# Side-chain substitutions in a minibinder against a Bacteroidota cupin domain

The target was a cupin type-2 domain-containing protein from Bacteroidota, and the sequence used may represent a single domain of it.

Target sequence: MATVLKSNEREFKENPNKIDNFRVFSDISRIKKGINPQNLNFDLRQLNPGQYCAAYHFHRYAEELFMIISGSATLRTPKGLEIVNSGDLIFFEKGETGAHQLYNHTEAPCIYLDIRTFIGYDVCEYPDSNKIFLVPSYEIFNKDTQVNYFDGEENIQEKWKQLKNKEE

Starting binder, a 63-residue helical minibinder: GAKEEAEEIIEKFSEFIDKYGATPGMFMANPEMAELVKRLNEIARKHGLNELYEKFYKVLRRQ

Computed backbone of the complex, before any changes:
């Protein structure tokens, strides 16, 4: 069944986060209409003057597409900074080359559509803060603590003695 | 117990999505919700409640 989201039924709600300059509004009409996507997530967003859409990031397992509906913004990618305008499409590859961040450098709202693939899981990375984000568990870790496979496994025989003692 | 606490946490996420339509990154930028995710993961790791992860996933995919 097709669900139509009419442009005159948009209802932008501000995300209630407390971090300065990361204020974005999302259109909740898709939620009210009960859309439950299996593999194609989308969000219509309003980014106000002086705000950033999110931390600079990329997806290991998702392709992403922005379409600028109205207004303009500055797009950051590994290639640098580029102004994007109404009618532009921006495709983000999986992996490091798809890293992005959008900043509204203008004096008017920027409305854009964010479409993202979802295969049931994803891993996001944040190059500016060296973090990794696991989806769908929503766990965030610092990447600086990469360890060897057998770290912490050195005493396997003692572990098994403890397990056998608990069975008694 | 722990299952009831996890279900209450999942309901808070559902209510948050209903109000704000937040995407994952914006969702985790809210300190209260980020702490609830940590608590939910602690419960799931300790108690092995795979059905609660499935319920949590269903709520999150609405984003």
């Amino acid at each position: 069944m097709a669900t139509v989201l009419k442009s005159n039924e948009r209802e932008f709600k501000e995300n209630p986060n407390k971090i300065d300059n990361f204020r974005v509004f999302s259109d909740i009409s898709r939620i009210k209409k009960g859309i439950n996507p299996q593999n194609l997530n989308f969000d219509l967003r309003q980014l106000n003057p002086g705000q950033y859409c999110a931390a600079y990031h990329f997806h290991r397992y998702a392709e992403e597409l922005f379409m600028i509906i109205s207004g303009s913004a500055t797009l950051r990618t590994p290639k640098g900074l580029e102004i994007v305008n109404s009618g532009d499409l921006i495709f983000f590859e999986k992996g490091e080359t798809g890293a992005h961040q959008l900043y509204n450098h203008t004096e008017a709202p920027c409305i854009y559509l964010d479409i993202r693939t979802f295969i049931g899981y994803d891993v996001c990375e944040y190059p500016d803060s060296n973090k990794i984000f696991l989806v769908p568990s929503y766990e965030i870790f610092n990447k600086d603590t990469q360890v060897n496979y057998f770290d912490g496994e050195e005493n396997i025989q003692e572990k098994w003695k403890q397990l056998k003692n608990k069975e008694e | 117990g722990a299952k009831e606490e996890a279900e209450e946490i999942i309901e808070k996420f559902s209510e948050f999505i209903d109000k704000y339509g937040a995407t994952p990154g914006m969702f985790m930028a809210n300190p209260e919700m980020a702490e609830l995710v940590k608590r939910l993961n602690e419960i799931a790791r300790k108690h092995g409640l795979n059905e609660l992860y499935e319920k949590f996933y269903k709520v999150l995919r609405r984003q």

The site included a loop around target P16, a short helix carrying target R30 and I31, strand residues such as target D43 and R45, and the stretch from target F133 to I140. All structures and binding effects described here were computed, not measured.

Each design was built on, and compared with, the best one so far, called the baseline. Target residues are always identified as such, and all others belong to the binder.

Design 1. Applied to the starting binder, Y20L was predicted to be highly detrimental to binding. Y20, in helix 1, had rested against target P16, whereas the leucine variant could not be placed on the target with confidence. Aromatic rings stack well on proline, and a shorter, branched side chain may have been a poor replacement for that flat face. The substitution was dropped.

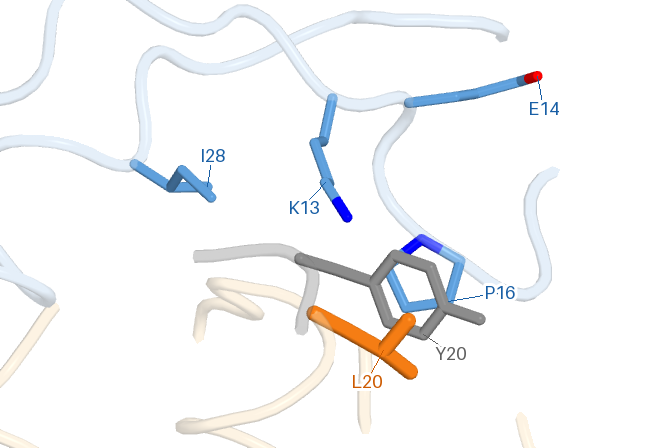
Y20L near target K13, E14, P16 and I28, with the old side chain in gray, the new one in orange and target residues in blue. In every panel, a dashed line is a polar contact in that particular model; only those that persist from model to model count as bonds in the text.

Design 2. With F16I, predicted binding went down. F16 lay one turn from Y20 and also leaned on target P16, and again the variant had no reliable bound position. Isoleucine kept the hydrophobic character, which suggested that the size or shape of the ring mattered. The baseline was unchanged.

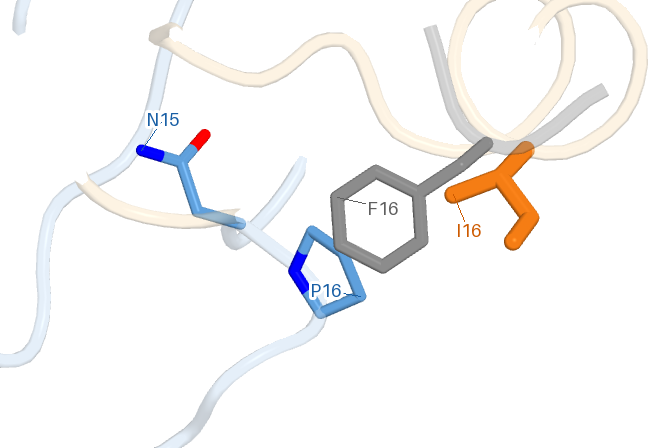
F16I beside target N15 and P16.

Design 3. Modelled with the target, the variant carrying G21I and L60V was seemingly a weaker binder. In the loop after helix 1, G21 had made a backbone hydrogen bond to target R30, while I21 lay against target K13, I28 and I31 without that bond. V60, in helix 4, still touched target Y138. Hydrogen bonds were also lost from M26, R62 and Q63 to target N15, R30 and Y138, respectively. These losses may have outweighed the new packing, but neither substitution could be singled out, and neither was kept.

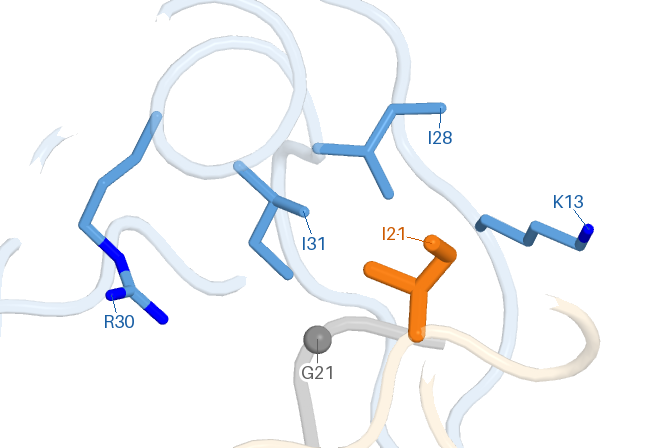
G21I among target K13, I28, R30 and I31.

Design 4. Introducing Y57R increased the predicted affinity. In helix 4, tyrosine had touched target F118 and P136, and arginine retained only the latter. Nearby, R61 gained a hydrogen bond to the backbone of target P37, and R62 reached target N36. The backbone bond from M26 moved from target N15 to N17, while A29 and N41 lost packing on target N17 and E139, respectively. Since arginine added no contact of its own, the benefit was probably indirect, perhaps through a better seating of helix 4. This design became the baseline.

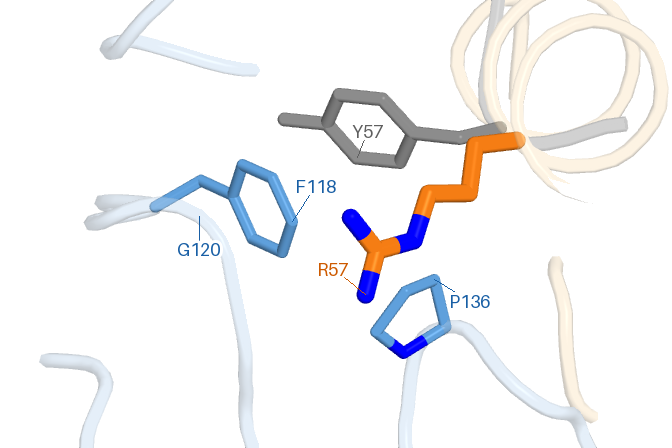
Y57R next to target F118, G120 and P136.

Design 5. With A29E, the target was expected to be held far more weakly. A29, in helix 2, had only grazed target N17 and I19, and no trustworthy complex emerged for the glutamate variant. A larger, charged side chain may have been hard to fit or keep hydrated so close to this loop. Alanine was retained.

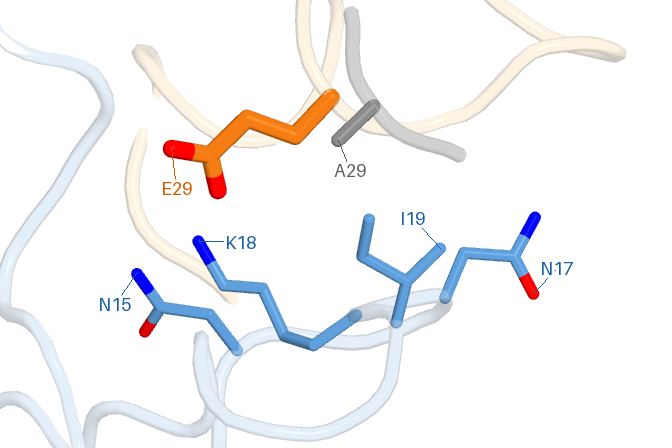
A29E facing target N15, N17, K18 and I19.

Design 6. Applied together, N30Y and R62E were predicted to be very harmful to binding. N30, in the loop after helix 2, had made a backbone hydrogen bond to target N17. R62, in helix 4, had made one to target R30 and also touched target N36. The variant's placement was too uncertain to show whether the added bulk, the charge reversal or both were responsible. The pair was discarded.

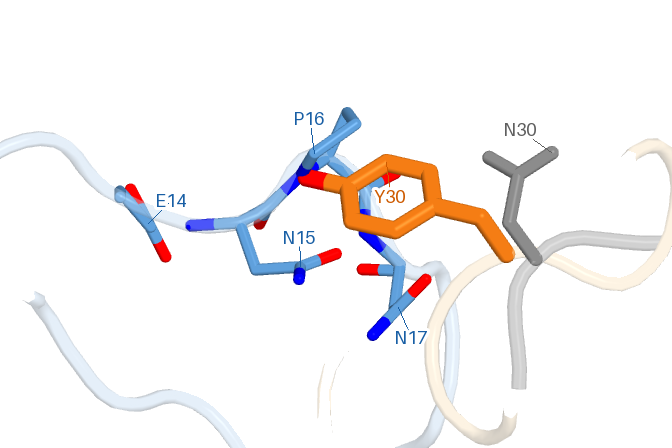
N30Y near target E14, N15, P16 and N17, with the variant laid onto the earlier design's pose.

Design 7. For P24Y, the predicted direction of binding was downward. At the start of helix 2, proline had fitted against target F133 and Y138, whereas tyrosine reached target H59, R116 and V135 instead. R57 lost target P136, and R61 lost its hydrogen bonds to the backbone of target P37 and Q38. The compact proline probably suited the aromatic patch, and the larger ring may have disturbed helix 4 as it found room elsewhere. The baseline stood.

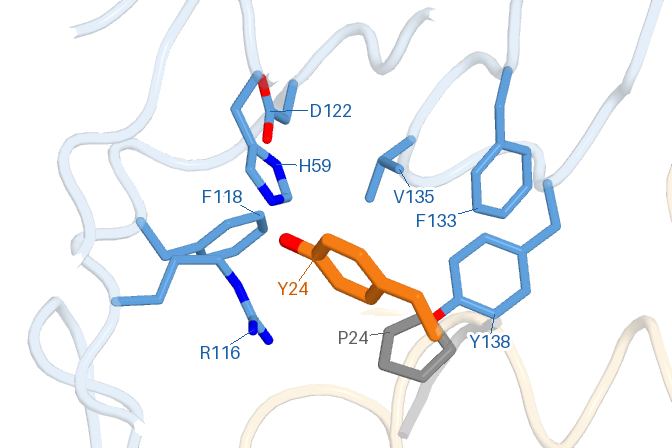
P24Y with target H59, R116, F118, D122, F133, V135 and Y138.

Design 8. The variant combining L52E and Q63L appeared, in the model, to be a stronger binder. Position 52, in helix 4, had no consistent target contact before or after. The terminal Q63 had hydrogen-bonded to target Y138 and, through its backbone, to target R116, while leucine simply packed against target Y138. F56 gained contact with target S137, R61 added a backbone bond to target N41, and R62 left target N36. Nonpolar packing on the tyrosine ring was a plausible benefit, but an indirect effect of E52 could not be excluded. Both substitutions entered the baseline.

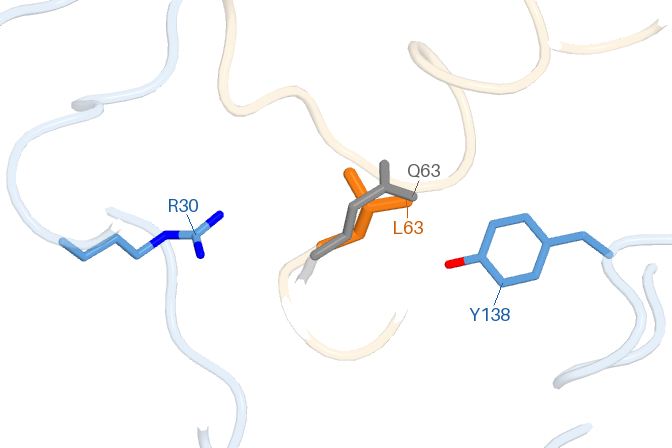
Q63L beside target R30 and Y138.

Design 9. Introducing A22F decreased the computed affinity. This loop alanine had been at the margins of target N15, S26 and R30. Phenylalanine pressed against target E14, N15, P16 and S26 and made a backbone hydrogen bond to target R30. The added contacts did not explain the decline, although covering mostly polar groups with a nonpolar ring may have carried a cost. It was not carried forward.

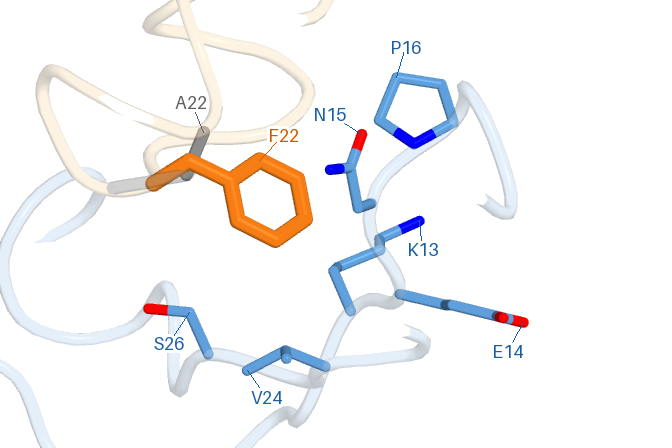
A22F among target K13, E14, N15, P16, V24 and S26.

Design 10. Y20R was expected to loosen the hold on the target. Arginine preserved the contact with target P16, but R61 lost its backbone bond to target N41. As leucine had already suggested, the position seemed to need more than a carbon chain near the proline, and a flexible arginine probably offered a poorer surface than tyrosine. Y20 stayed.

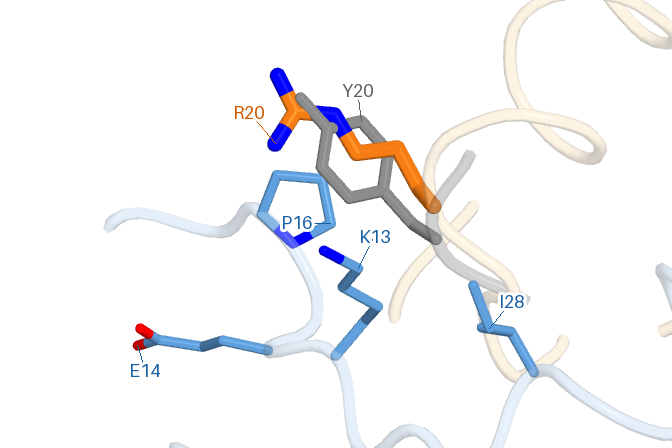
Y20R near target K13, E14, P16 and I28.

Design 11. Applied to the baseline, K19W was predicted to be roughly neutral for binding. In helix 1, lysine and tryptophan alike only brushed target K13 and I28. The position apparently lay too far toward the rim for a large ring to find useful packing, and lysine was kept.

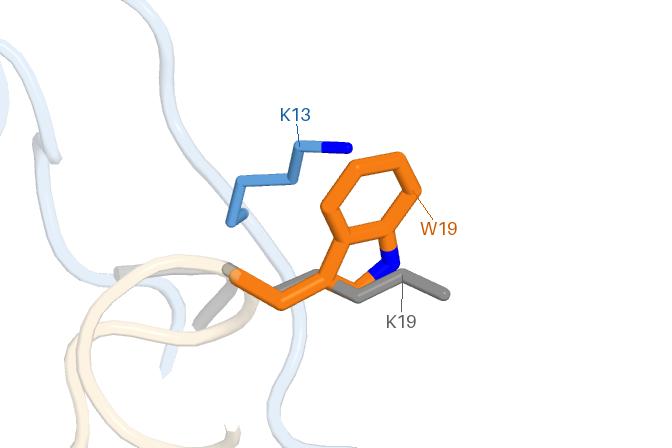
K19W beside target K13.

Design 12. With I17V and R62W, predicted binding fell sharply. Position 17, in helix 1, made only marginal contact with target I31 in either form. W62 spread across target R30, I31, I35, P37, N41 and F42, and its backbone bonded to target N41 instead of R30. M26 gained target V24, while R61 lost its backbone bond to target N41. The broader contact did not account for the fall. Crowding by tryptophan or looser binder packing around valine might have contributed, and both substitutions were set aside.

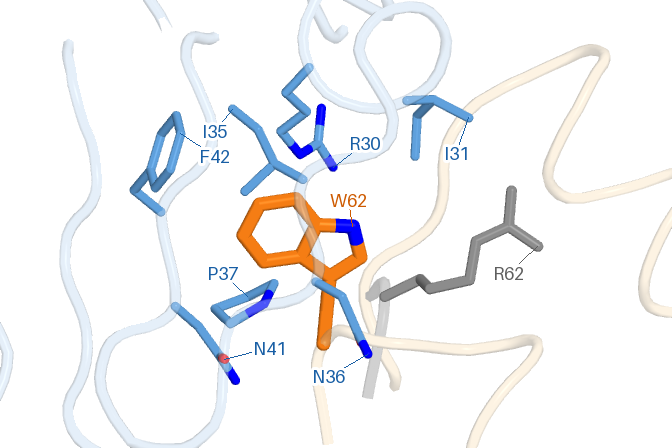
R62W among target R30, I31, I35, N36, P37, N41 and F42.

Design 13. In the modelled complex, the G21H variant was seemingly a stronger binder. The baseline glycine had scarcely reached target I28 and I31. Histidine packed against both, as well as target S26 and D43, and hydrogen-bonded to target R30 and D43, although R61 lost its backbone bond to target N41. A ring able to donate and accept hydrogen bonds probably suited this mix of nonpolar and charged groups. The isoleucine in design 3 had offered packing alone, though its accompanying substitution blurred the comparison. G21H joined the baseline.

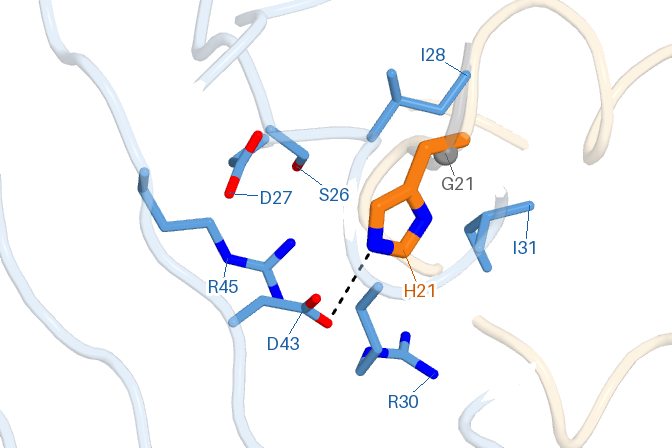
G21H among target S26, D27, I28, R30, I31, D43 and R45.

Design 14. Introducing M26Q and L60V left the predicted affinity essentially unchanged. In helix 2, M26 had packed on target N15 and bonded to it through the backbone. Glutamine kept the packing but hydrogen-bonded to the backbone of target V24 instead. V60 remained on target Y138, and T23 lost contact with target R45. Both positions seemed tolerant, unless opposing effects had cancelled, and the baseline was left as it was.

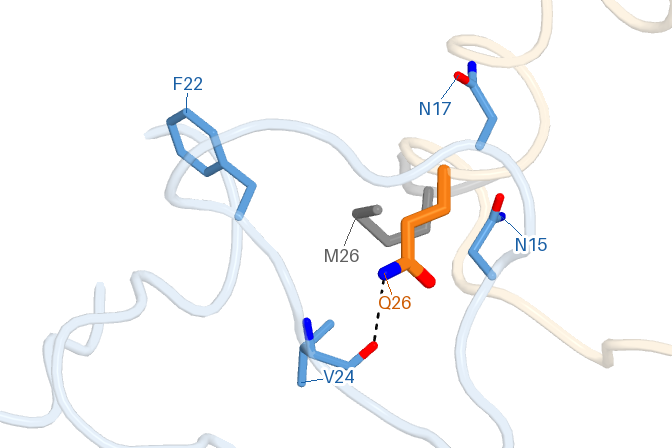
M26Q with target N15, N17, F22 and V24.

Design 15. With M26Q and the reversion R57Y, the target was expected to be held more weakly. Q26 kept both of methionine's interactions with target N15 and added the bond to the backbone of target V24. Y57 touched target P136 as arginine had, but Y53 lost target S137. Designs 4 and 14 made the reversion the likelier cause, although this pair did not isolate it. Neither substitution was adopted.

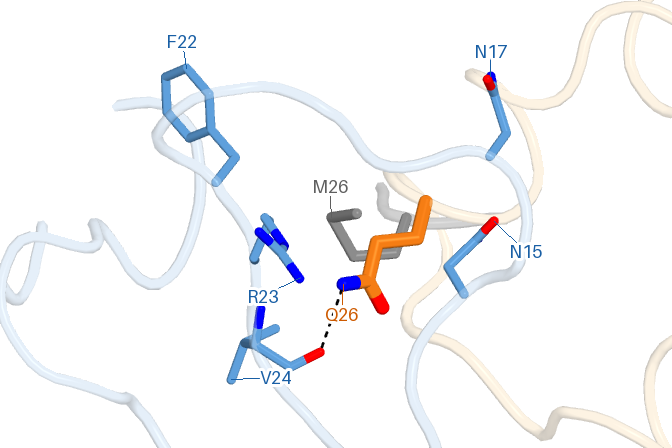
M26Q with target N15, N17, F22, R23 and V24.

Design 16. Applied to the baseline, T23I was predicted to be strongly detrimental. In the loop before helix 2, threonine had lain against target R45, and isoleucine touched both that residue and target A54. F13 gained packing on target Y138, A22 on target N15, and N30 gained a hydrogen bond to target N17. However, I17, H21 and P24 lost target I31, I28 and Y138, respectively. The bulkier side chain, lacking a hydroxyl, may have shifted the loop and its neighbours out of position. Threonine was retained.

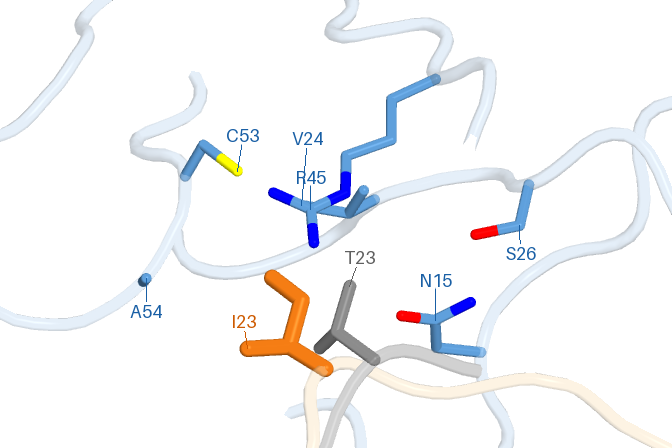
T23I among target N15, V24, S26, R45, C53 and A54.

Design 17. For Y20H, predicted binding moved steeply downward. Histidine no longer rested on target P16 and only skimmed target K13, and the binder shifted on the target. F16, I17 and H21 lost target P16, I31 and S26, respectively. In the new position, H21 touched target K32, M26 touched target K13, and the L63 backbone bonded to target R30. Taken with leucine and arginine, this suggested that tyrosine's broad ring helped to anchor helix 1 and that a smaller, more polar ring was not enough. The baseline was kept.

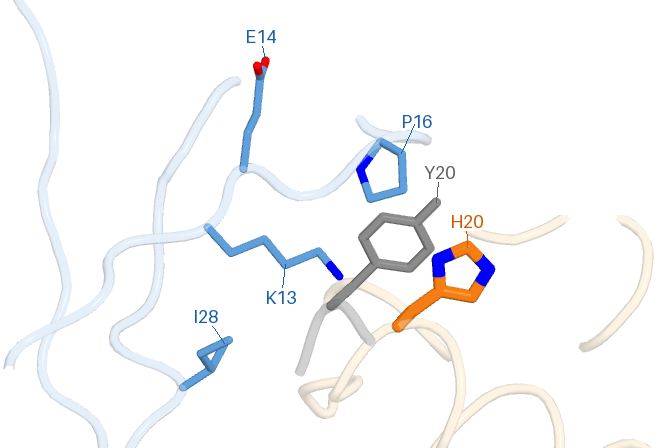
Y20H near target K13, E14, P16 and I28.

Design 13 was the best overall, carrying G21H, L52E, Y57R and Q63L. It had a confidently modelled interface and was predicted to bind far better than the starting binder.

Final sequence: GAKEEAEEIIEKFSEFIDKYHATPGMFMANPEMAELVKRLNEIARKHGLNEEYEKFRKVLRRL

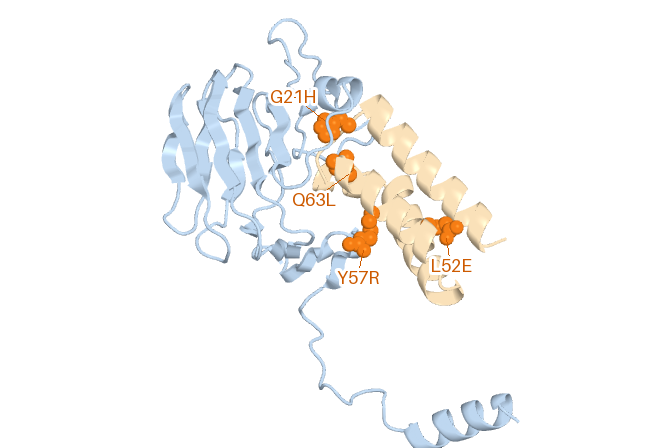
The final complex, with the target in pale blue, the binder in pale orange and side chains that differ from the start as orange spheres.

For this target, the predictions favored large aromatic rings at F16 and Y20, against target P16. The following loop did best with a ring that could both pack and hydrogen-bond at position 21, toward target R30 and D43, followed by the compact A22, T23 and P24. A second, largely nonpolar patch centred on target Y138, which was met by P24, F27, M28, V37, L60 and L63, although several of these were never varied. Arginine was preferred to tyrosine at position 57, beside target P136. Polar contacts from N41 to the backbone of target S137, from R45 to target E139 and from R61 to the backbone of target P37 and Q38 completed the interface, but were not tested directly.

The predictions argued against replacing either ring on target P16, adding bulk at positions 22 to 24, or placing glutamate at position 29. Both pairs that replaced R62 fared badly, so keeping it was the cautious choice. Extra contact did not by itself improve predicted binding, and the clearest local gain came from a side chain that matched both the polar and the nonpolar groups around it.